# A helical minibinder on the sheet of a VOC family protein

The binder covered a stretch of β-sheet and adjoining loops on its target, a VOC family protein from Bacillaceae. The strands presented aromatic and aliphatic side chains interspersed with charges, while the loops added tryptophans and polar groups. All structures and outcomes described here were computed, and none was measured in an assay.

Target sequence: MKSLLGWDGGFIMVKWDQFEEAVKWYQRHMGWTFIDQFITPVGKKAFFRLPIKTCHAQVTLKSFESDFEHFQELQAPEGNVRLTFDVADLEHTLSYFRKNNIEVSSIDELPDGTKTFDIYAFGGARLTAVHNSQLDGIYPNARLIDFGTAVCTRIGVKNLDDSLEWYNNQLGFQLAERYSESKSALIHAPGSSWGWGEEENIIPIPILLETLSDDAFSDKSNPSARVYFDVRPKEKFVKLHEDLKRAGIETSEIAGNPDSWAGFHFFDLDGNRLNVWTYQM

Starting binder sequence: GEAEIRAELEAAEEERFDLEFLAIKAENVHVALKKKGAPKKAKQAVVKKMKKYLKKLKKVKKRIKELKAMLGEEYEDDDSVEVAEEYLKEMEQ

Folding the sequences together gives this model.
Amino acid sequence: MKSLLGWDGGFIMVKWDQFEEAVKWYQRHMGWTFIDQFITPVGKKAFFRLPIKTCHAQVTLKSFESDFEHFQELQAPEGNVRLTFDVADLEHTLSYFRKNNIEVSSIDELPDGTKTFDIYAFGGARLTAVHNSQLDGIYPNARLIDFGTAVCTRIGVKNLDDSLEWYNNQLGFQLAERYSESKSALIHAPGSSWGWGEEENIIPIPILLETLSDDAFSDKSNPSARVYFDVRPKEKFVKLHEDLKRAGIETSEIAGNPDSWAGFHFFDLDGNRLNVWTYQM
Amino acid sequence: GEAEIRAELEAAEEERFDLEFLAIKAENVHVALKKKGAPKKAKQAVVKKMKKYLKKLKKVKKRIKELKAMLGEEYEDDDSVEVAEEYLKEMEQ
Repeated sequence: MKSLLGWDGGFIMVKWDQFEEAVKWYQRHMGWTFIDQFITPVGKKAFFRLPIKTCHAQVTLKSFESDFEHFQELQAPEGNVRLTFDVADLEHTLSYFRKNNIEVSSIDELPDGTKTFDIYAFGGARLTAVHNSQLDGIYPNARLIDFGTAVCTRIGVKNLDDSLEWYNNQLGFQLAERYSESKSALIHAPGSSWGWGEEENIIPIPILLETLSDDAFSDKSNPSARVYFDVRPKEKFVKLHEDLKRAGIETSEIAGNPDSWAGFHFFDLDGNRLNVWTYQM
Repeated sequence: GEAEIRAELEAAEEERFDLEFLAIKAENVHVALKKKGAPKKAKQAVVKKMKKYLKKLKKVKKRIKELKAMLGEEYEDDDSVEVAEEYLKEMEQ
């Protein structure tokens, strides 16, 4: 099944009144290069460049006017979609986070044995780190160096088989590898091509689906970190939106102008928020 | 009048932001093409697009400076052109 979606990195929501502080925090602690920001009465965006450009160079902070409901401090969990980043020099990186009061989880392993842990960044935003030993000694002043090359996004699911079928049927994301012991699987989404490439030029983007217990899910979550997909041209963006609604998938209205910049979100079968946008070049 | 100048300034600021974003996305496309081992022609097409955005970005920033001067407002320069030029140099490697 041909996917309409192209993986386009992600963005991190920040409270309206904390936006400027958050921009400084990510520059200070993560080694991200601030590019610019765009502030209007109704929205704030800041663009950052990651230290390395092997896959995707940019992360965005976003905020909306007032306490937008799904970003509000409602005592809701961050949810189970985690933007995943490569880190280097594991013990030094952990020491840095702990010394700077940046909460980290215990160290765990991906199915291939690679070390991983969660980071609770500015405002409690839940991110994840994967140790990439090939970067050791190269970036001494950076912390989140690149999107994860082995896994760029982790998505918690209730039933692996149901989710594998759903992501394939609804989005065209194909199974790459299954890990029975950990009840997880690697799926491939297409990387963003912006309509530039033949299909042969589109890289596969690894997303890890991992089974979590039912108590990891709530009726409502307010995730700060959000995965982004693009769809171009606008006709395919609008068609995708219509198809998702027709399929009975919980889908927001389109925000913005599809002739320029527009987006919407929808939910997978376990309530994980997925974000789609379009822009014209 | 003042209202007309402010409307043009607002439109120019939106164009500046759009061009900066498009420059970032052109770099992302080039990075993906390079990682895939795409043909040189495909990568060169993205470089041409980046050059177009950079030229437009320089022009719109000059116009913003002029419009702010007409309003008696300070123009605070930024590194957006230099950042885009760095992207272009890396892409041409």

The 93-residue binder laid its first helix across this surface, with further contacts from its second and third helices. Each mutant was made from, and compared with, the best design up to that point, called the template.

## Helix 1 and the Phe38 strand of the target

Phe17Leu replaced a binder ring that rested against Gln37, Phe38, Lys45 and Phe47 of the target. The variant was predicted to lose affinity, and the template was retained. The mutant could not be placed reliably on the target, so its contacts were unknown. Leucine is hydrophobic too, which suggested that the size or flat face of the ring mattered.

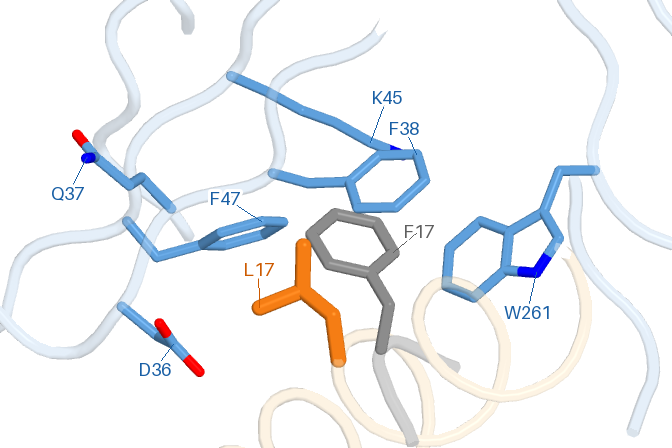
Phe17Leu, with the old side chain in gray, the new one in orange, and target residues including Phe38, Lys45 and Phe47 in blue. Dashes in these pictures mark polar contacts in a single prediction; the description keeps to bonds found in a majority of the models.

Phe17Gln put a neutral amide in place of the same ring. This mutant was expected to bind less avidly than the template and was set aside. No dependable binding arrangement emerged, but a flexible polar chain was probably a poor partner for the target's phenylalanines.

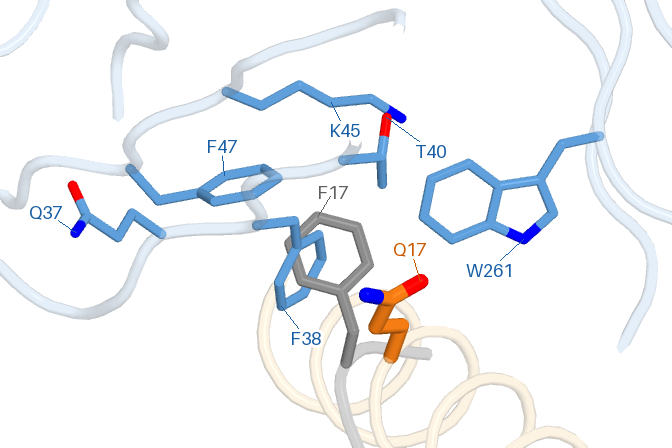
Phe17Gln beside target residues Gln37, Phe38, Lys45 and Phe47.

Glu14Asn shortened and neutralized a binder side chain that leaned on target Phe38. In silico, the change left affinity about the same, and it was not kept. Asn14 found no lasting partner. Elsewhere, binder Glu27 reached target Lys53, and binder Lys25 lost its hydrogen bond to target Gln58. The glutamate's contact appeared dispensable.

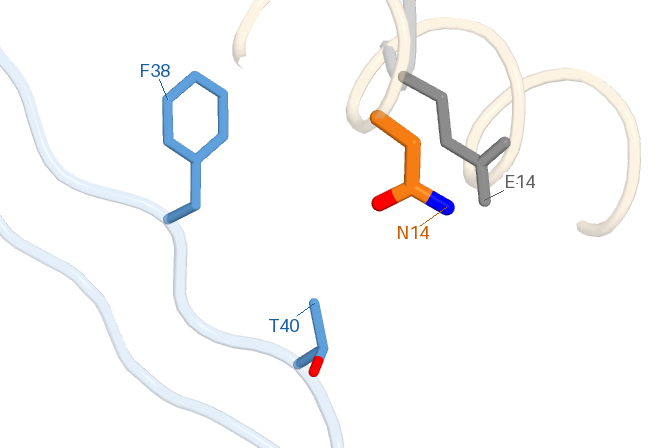
Glu14Asn with target Phe38 and Thr40.

Phe17Asp substituted a short carboxylate for the binder ring lying against target Phe38 and Phe47. With this change, the binder was predicted to bind far worse, so phenylalanine stayed. Its placement was again uncertain. Beyond the loss of the ring, the cost of stripping water from a charge might explain why aspartate fared worse than leucine or glutamine.

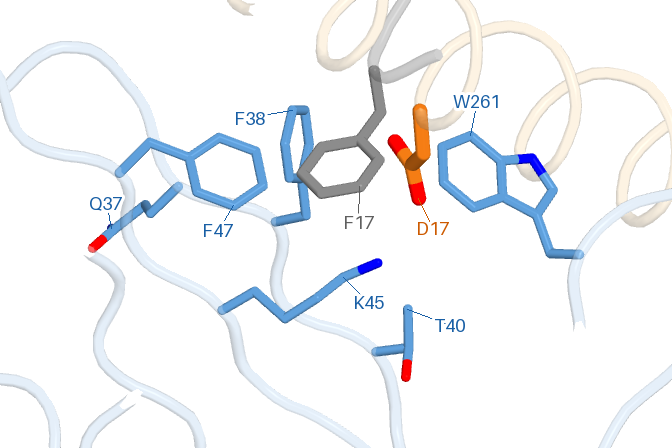
Phe17Asp among target residues Phe38, Lys45, Phe47 and Trp261.

## The flanking helices

Lys49Met removed the charge from a side chain on binder helix 2 that lay along target Trp196 and Met281. The variant was predicted to keep roughly the affinity of the template and was not adopted. Met49 only grazed target Met281, and the hydrogen bonds from binder Lys25 and Asn28 to the target disappeared. Added hydrophobicity seemed to offer little without close packing.

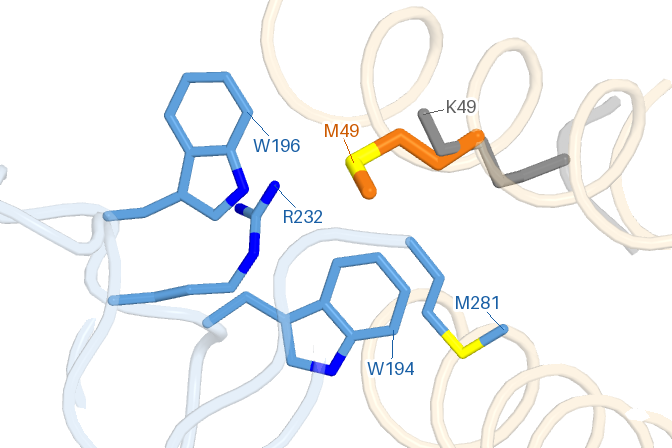
Lys49Met near target Trp194, Trp196 and Met281.

Tyr87Met exchanged a ring on binder helix 3, in contact with target Arg49, for a flexible thioether. The mutant was expected to bind far more avidly and became the template. Met87 itself made only slight contact with that arginine. On helix 1, binder Glu10 now met target Phe38 and Thr40, and binder Glu13 also reached Phe38, although binder Lys25 and Asn28 lost hydrogen bonds. Removing the bulky ring may have let the helices settle differently, but the contacts did not account for so large a gain.

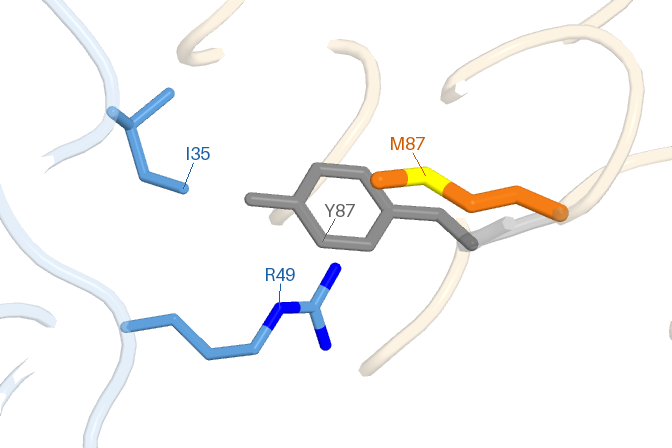
Tyr87Met with target Ile35 and Arg49.

## Along the strand from target Phe34 to Phe38

Glu10Asn altered the binder residue that had come to rest on target Phe38 and Thr40. In silico, it lowered affinity, and glutamate was retained. Asn10 merely brushed Phe38, and binder Asn28 lost its packing against target His56. The shorter side chain probably lacked the reach to cover this end of the site.

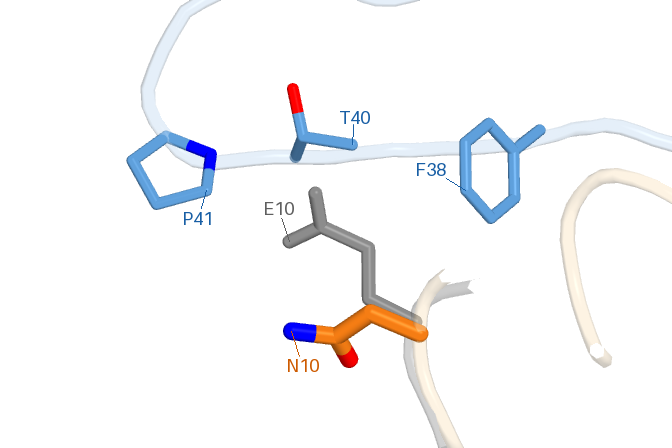
Glu10Asn beside target Phe38, Thr40 and Pro41.

Asp79Pro changed a residue with no persistent target contact, in the binder loop leading into helix 3. With proline there, the binder was predicted to bind better, and the change was carried forward. Pro79 lay against target Phe34 and Ile35, and the binder shifted. Its Glu10 and Glu13 left target Phe38, its Arg16 and Glu20 took their place, and its Phe17 reached target Trp261. Proline plausibly supplied a nonpolar surface while stiffening the loop.

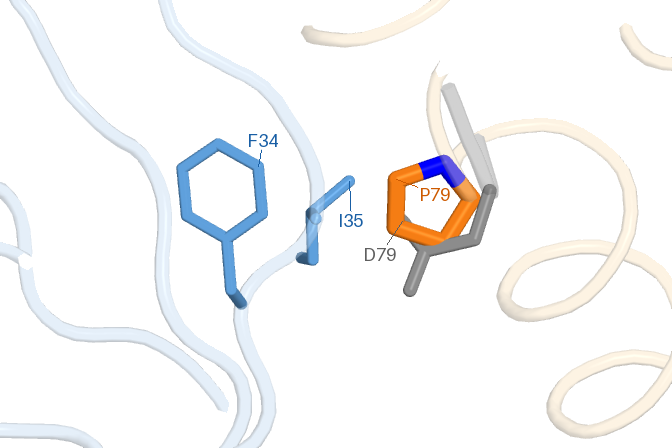
Asp79Pro with target Phe34 and Ile35, the old binder superimposed on the new pose.

Ser80Lys enlarged the next binder residue, which touched target Ile35 and shared a backbone-to-backbone hydrogen bond with it. The variant was predicted to suffer a large loss of affinity and was dropped. Lys80 formed a salt bridge with target Asp36, but the Ile35 contacts vanished and those of helix 1 were rearranged. An ion pair apparently could not replace the close backbone approach that serine allowed.

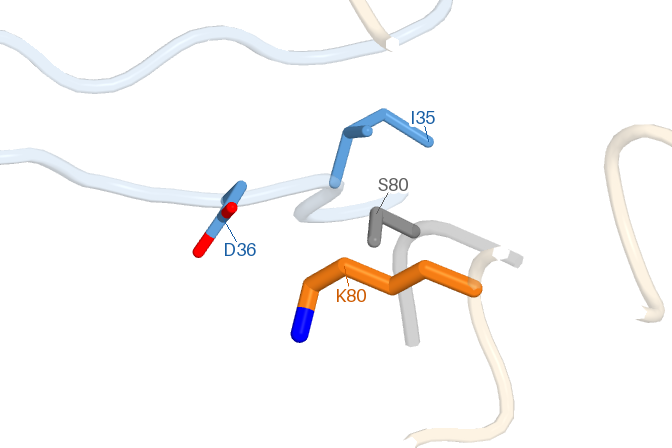
Ser80Lys next to target Ile35 and Asp36.

Arg16Gln neutralized a binder residue that formed a salt bridge with target Asp36 and lay against Phe38. The mutant was expected to bind less avidly, so arginine remained. Gln16 still hydrogen-bonded to Asp36 but no longer reached the ring. Other losses included a salt bridge from binder Glu86 to target Arg49. Both the charge and the length of arginine probably contributed.

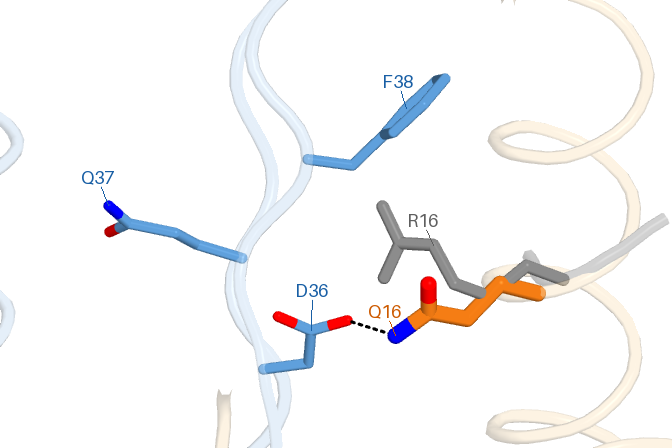
Arg16Gln facing target Asp36, Gln37 and Phe38.

## Helix 1 from the sheet to the target loops

Glu20Val and Lys36Ala were made together. Binder Glu20 had touched target Phe38 and Asp36, close to the latter's negative charge. Binder Lys36 had contacted target Glu200, Asn201 and Ile203 and hydrogen-bonded to the backbone of Ile202. In silico, the pair raised affinity, and both changes entered the template.

Val20 sat against target Asp36 and Phe47, and binder Phe21 also gained contact with Phe47, while Ala36 touched only target Asn201. Relief of charge repulsion was a plausible cause, but neither change was tested alone, so neither could be given the credit.

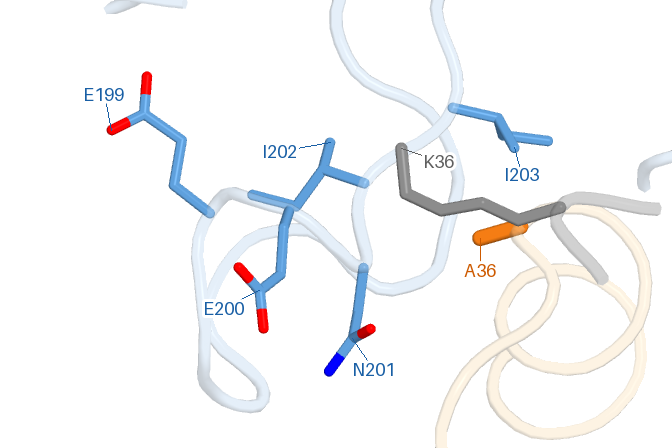
Lys36Ala with target residues Glu199 through Ile203.

Val29Thr swapped a methyl for a hydroxyl on a binder residue touching target Ser193, Trp196 and Met281. So changed, the binder was predicted to bind about equally well, and the template stood. Thr29 retained only the Trp196 contact, and binder Phe21 parted from target Phe47. The position seemed to tolerate some polarity.

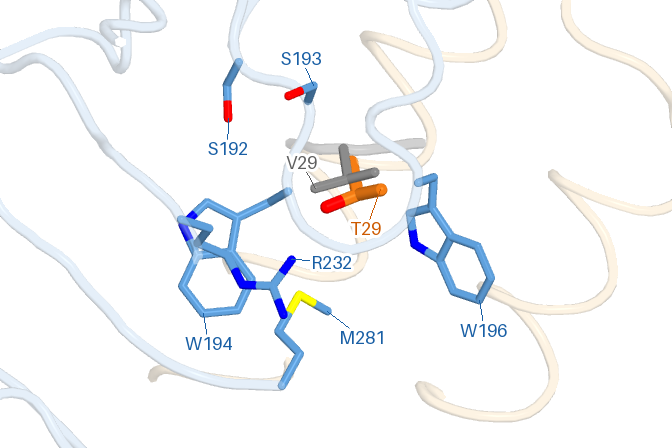
Val29Thr among target Ser193, Trp194, Trp196 and Met281.

## Helix 3 and its preceding loop

Glu90Tyr replaced a binder carboxylate that formed salt bridges with target Arg49 and Lys53. The variant was predicted to lose affinity and was not kept. Tyr90 leaned on Lys53, but the ion pairs were gone, and binder Pro79 lost touch with target Ile35. This basic patch appeared to prefer an opposite charge to an aromatic ring.

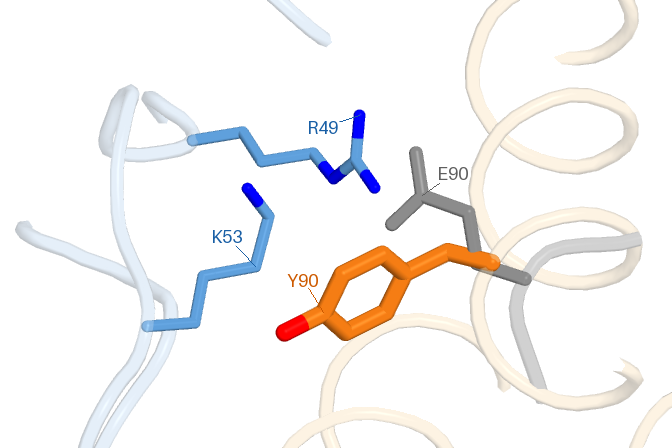
Glu90Tyr with target Arg49 and Lys53.

Asp78Thr changed a binder loop residue whose carboxylate lay near that of target Asp36. The mutant was expected to bind more avidly and became the template. Thr78 hydrogen-bonded to Asp36 and fitted against it and target Phe34, while binder Arg16 and Val20 gained contact with target Phe38. The likely benefit was the conversion of a repelling neighbor into a hydrogen-bond partner.

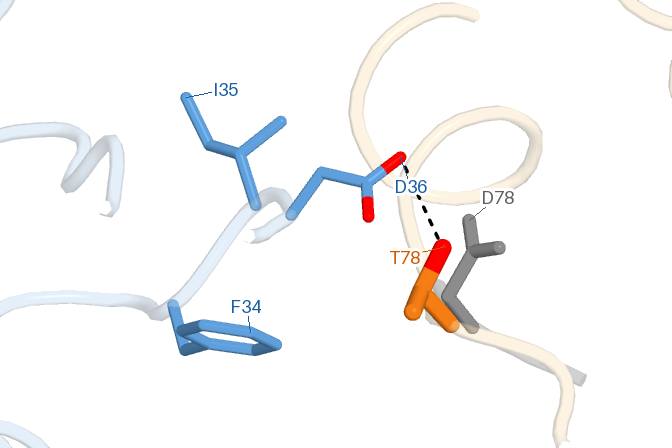
Asp78Thr beside target Phe34, Ile35 and Asp36.

## The target loop bearing Trp196

Ala42Lys lengthened a residue on binder helix 2 that had made no sustained contact with the target. In silico, affinity was essentially unaltered, and alanine stayed. Lys42 formed a salt bridge with target Glu200, while binder Lys49 lost a hydrogen bond to the backbone of target Met281. The two effects may have cancelled, or the new ion pair may have been worth little in competition with water.

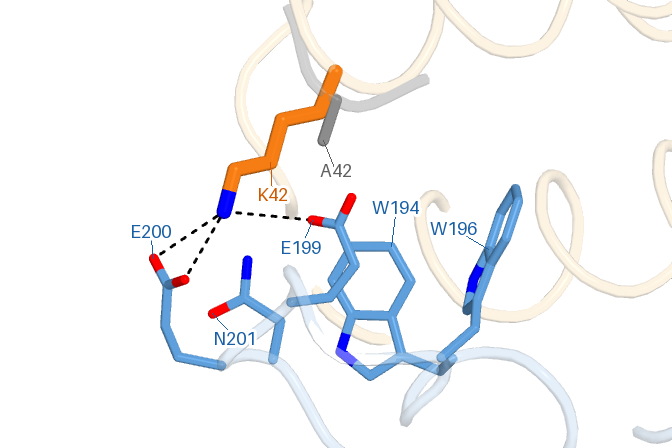
Ala42Lys near target Trp196, Glu199, Glu200 and Asn201.

Val29Ala trimmed the binder valine, which in this template touched target Trp194, Trp196 and Met281. With alanine, the binder was predicted to bind about as well as before, and the template was unchanged. Ala29 met only Trp196, and binder Lys49 again lost its hydrogen bond. Together with the threonine result, this suggested that valine's wider contacts added little.

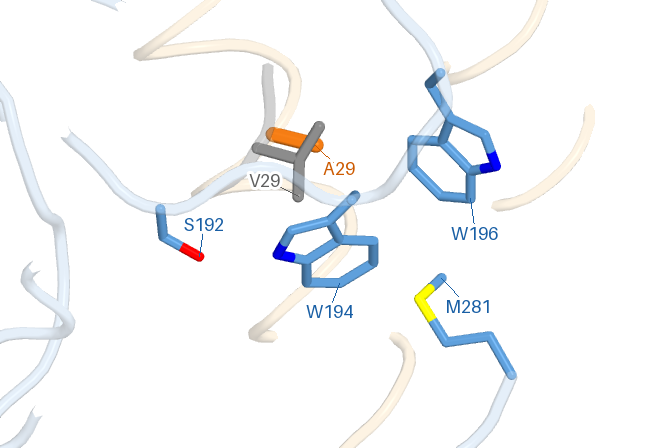
Val29Ala with target Ser192, Trp194, Trp196 and Met281.

## The whole interface

The best design carried Glu20Val, Lys36Ala, Asp78Thr, Asp79Pro and Tyr87Met. It was predicted to bind far better than the starting design, and its interface was modelled with confidence.

Final binder sequence: GEAEIRAELEAAEEERFDLVFLAIKAENVHVALKKAGAPKKAKQAVVKKMKKYLKKLKKVKKRIKELKAMLGEEYEDTPSVEVAEEMLKEMEQ

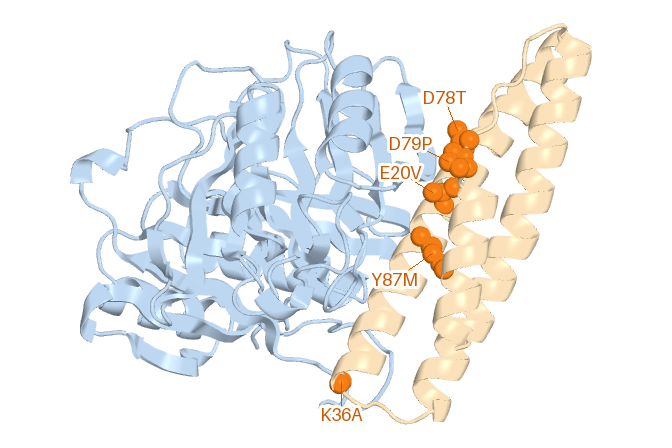
The final complex, with the target in pale blue, the binder in pale orange, and the side chains that differ from the start as orange spheres.

The predictions favored a nonpolar face on helix 1, laid over target Phe38, Phe47, Trp277 and Tyr279. Binder position 17 did best with its aromatic ring and worst with an acid. Binder Val20, Phe21 and Ile24 completed this face, although Val20 was tested only alongside Ala36 and the other two were never varied.

Along target Phe34 to Asp36, the models preferred a closely fitted binder segment, with a neutral hydrogen-bond donor at 78, proline at 79 and a small residue at 80 that preserved the backbone pairing. They also favored complementary charges, with binder Arg16 opposite target Asp36 and binder Glu90 opposite target Arg49 and Lys53. Methionine suited binder position 87 much better than tyrosine. Glutamate outperformed asparagine at position 10, at least before the binder shifted.

Binder positions 14, 29, 42 and 49 tolerated the changes tried without predicted gain. The features to avoid, on these predictions, were loss of the ring at 17, a long side chain at 80, removal of the charges at 16 and 90, and acidic groups close to target Asp36.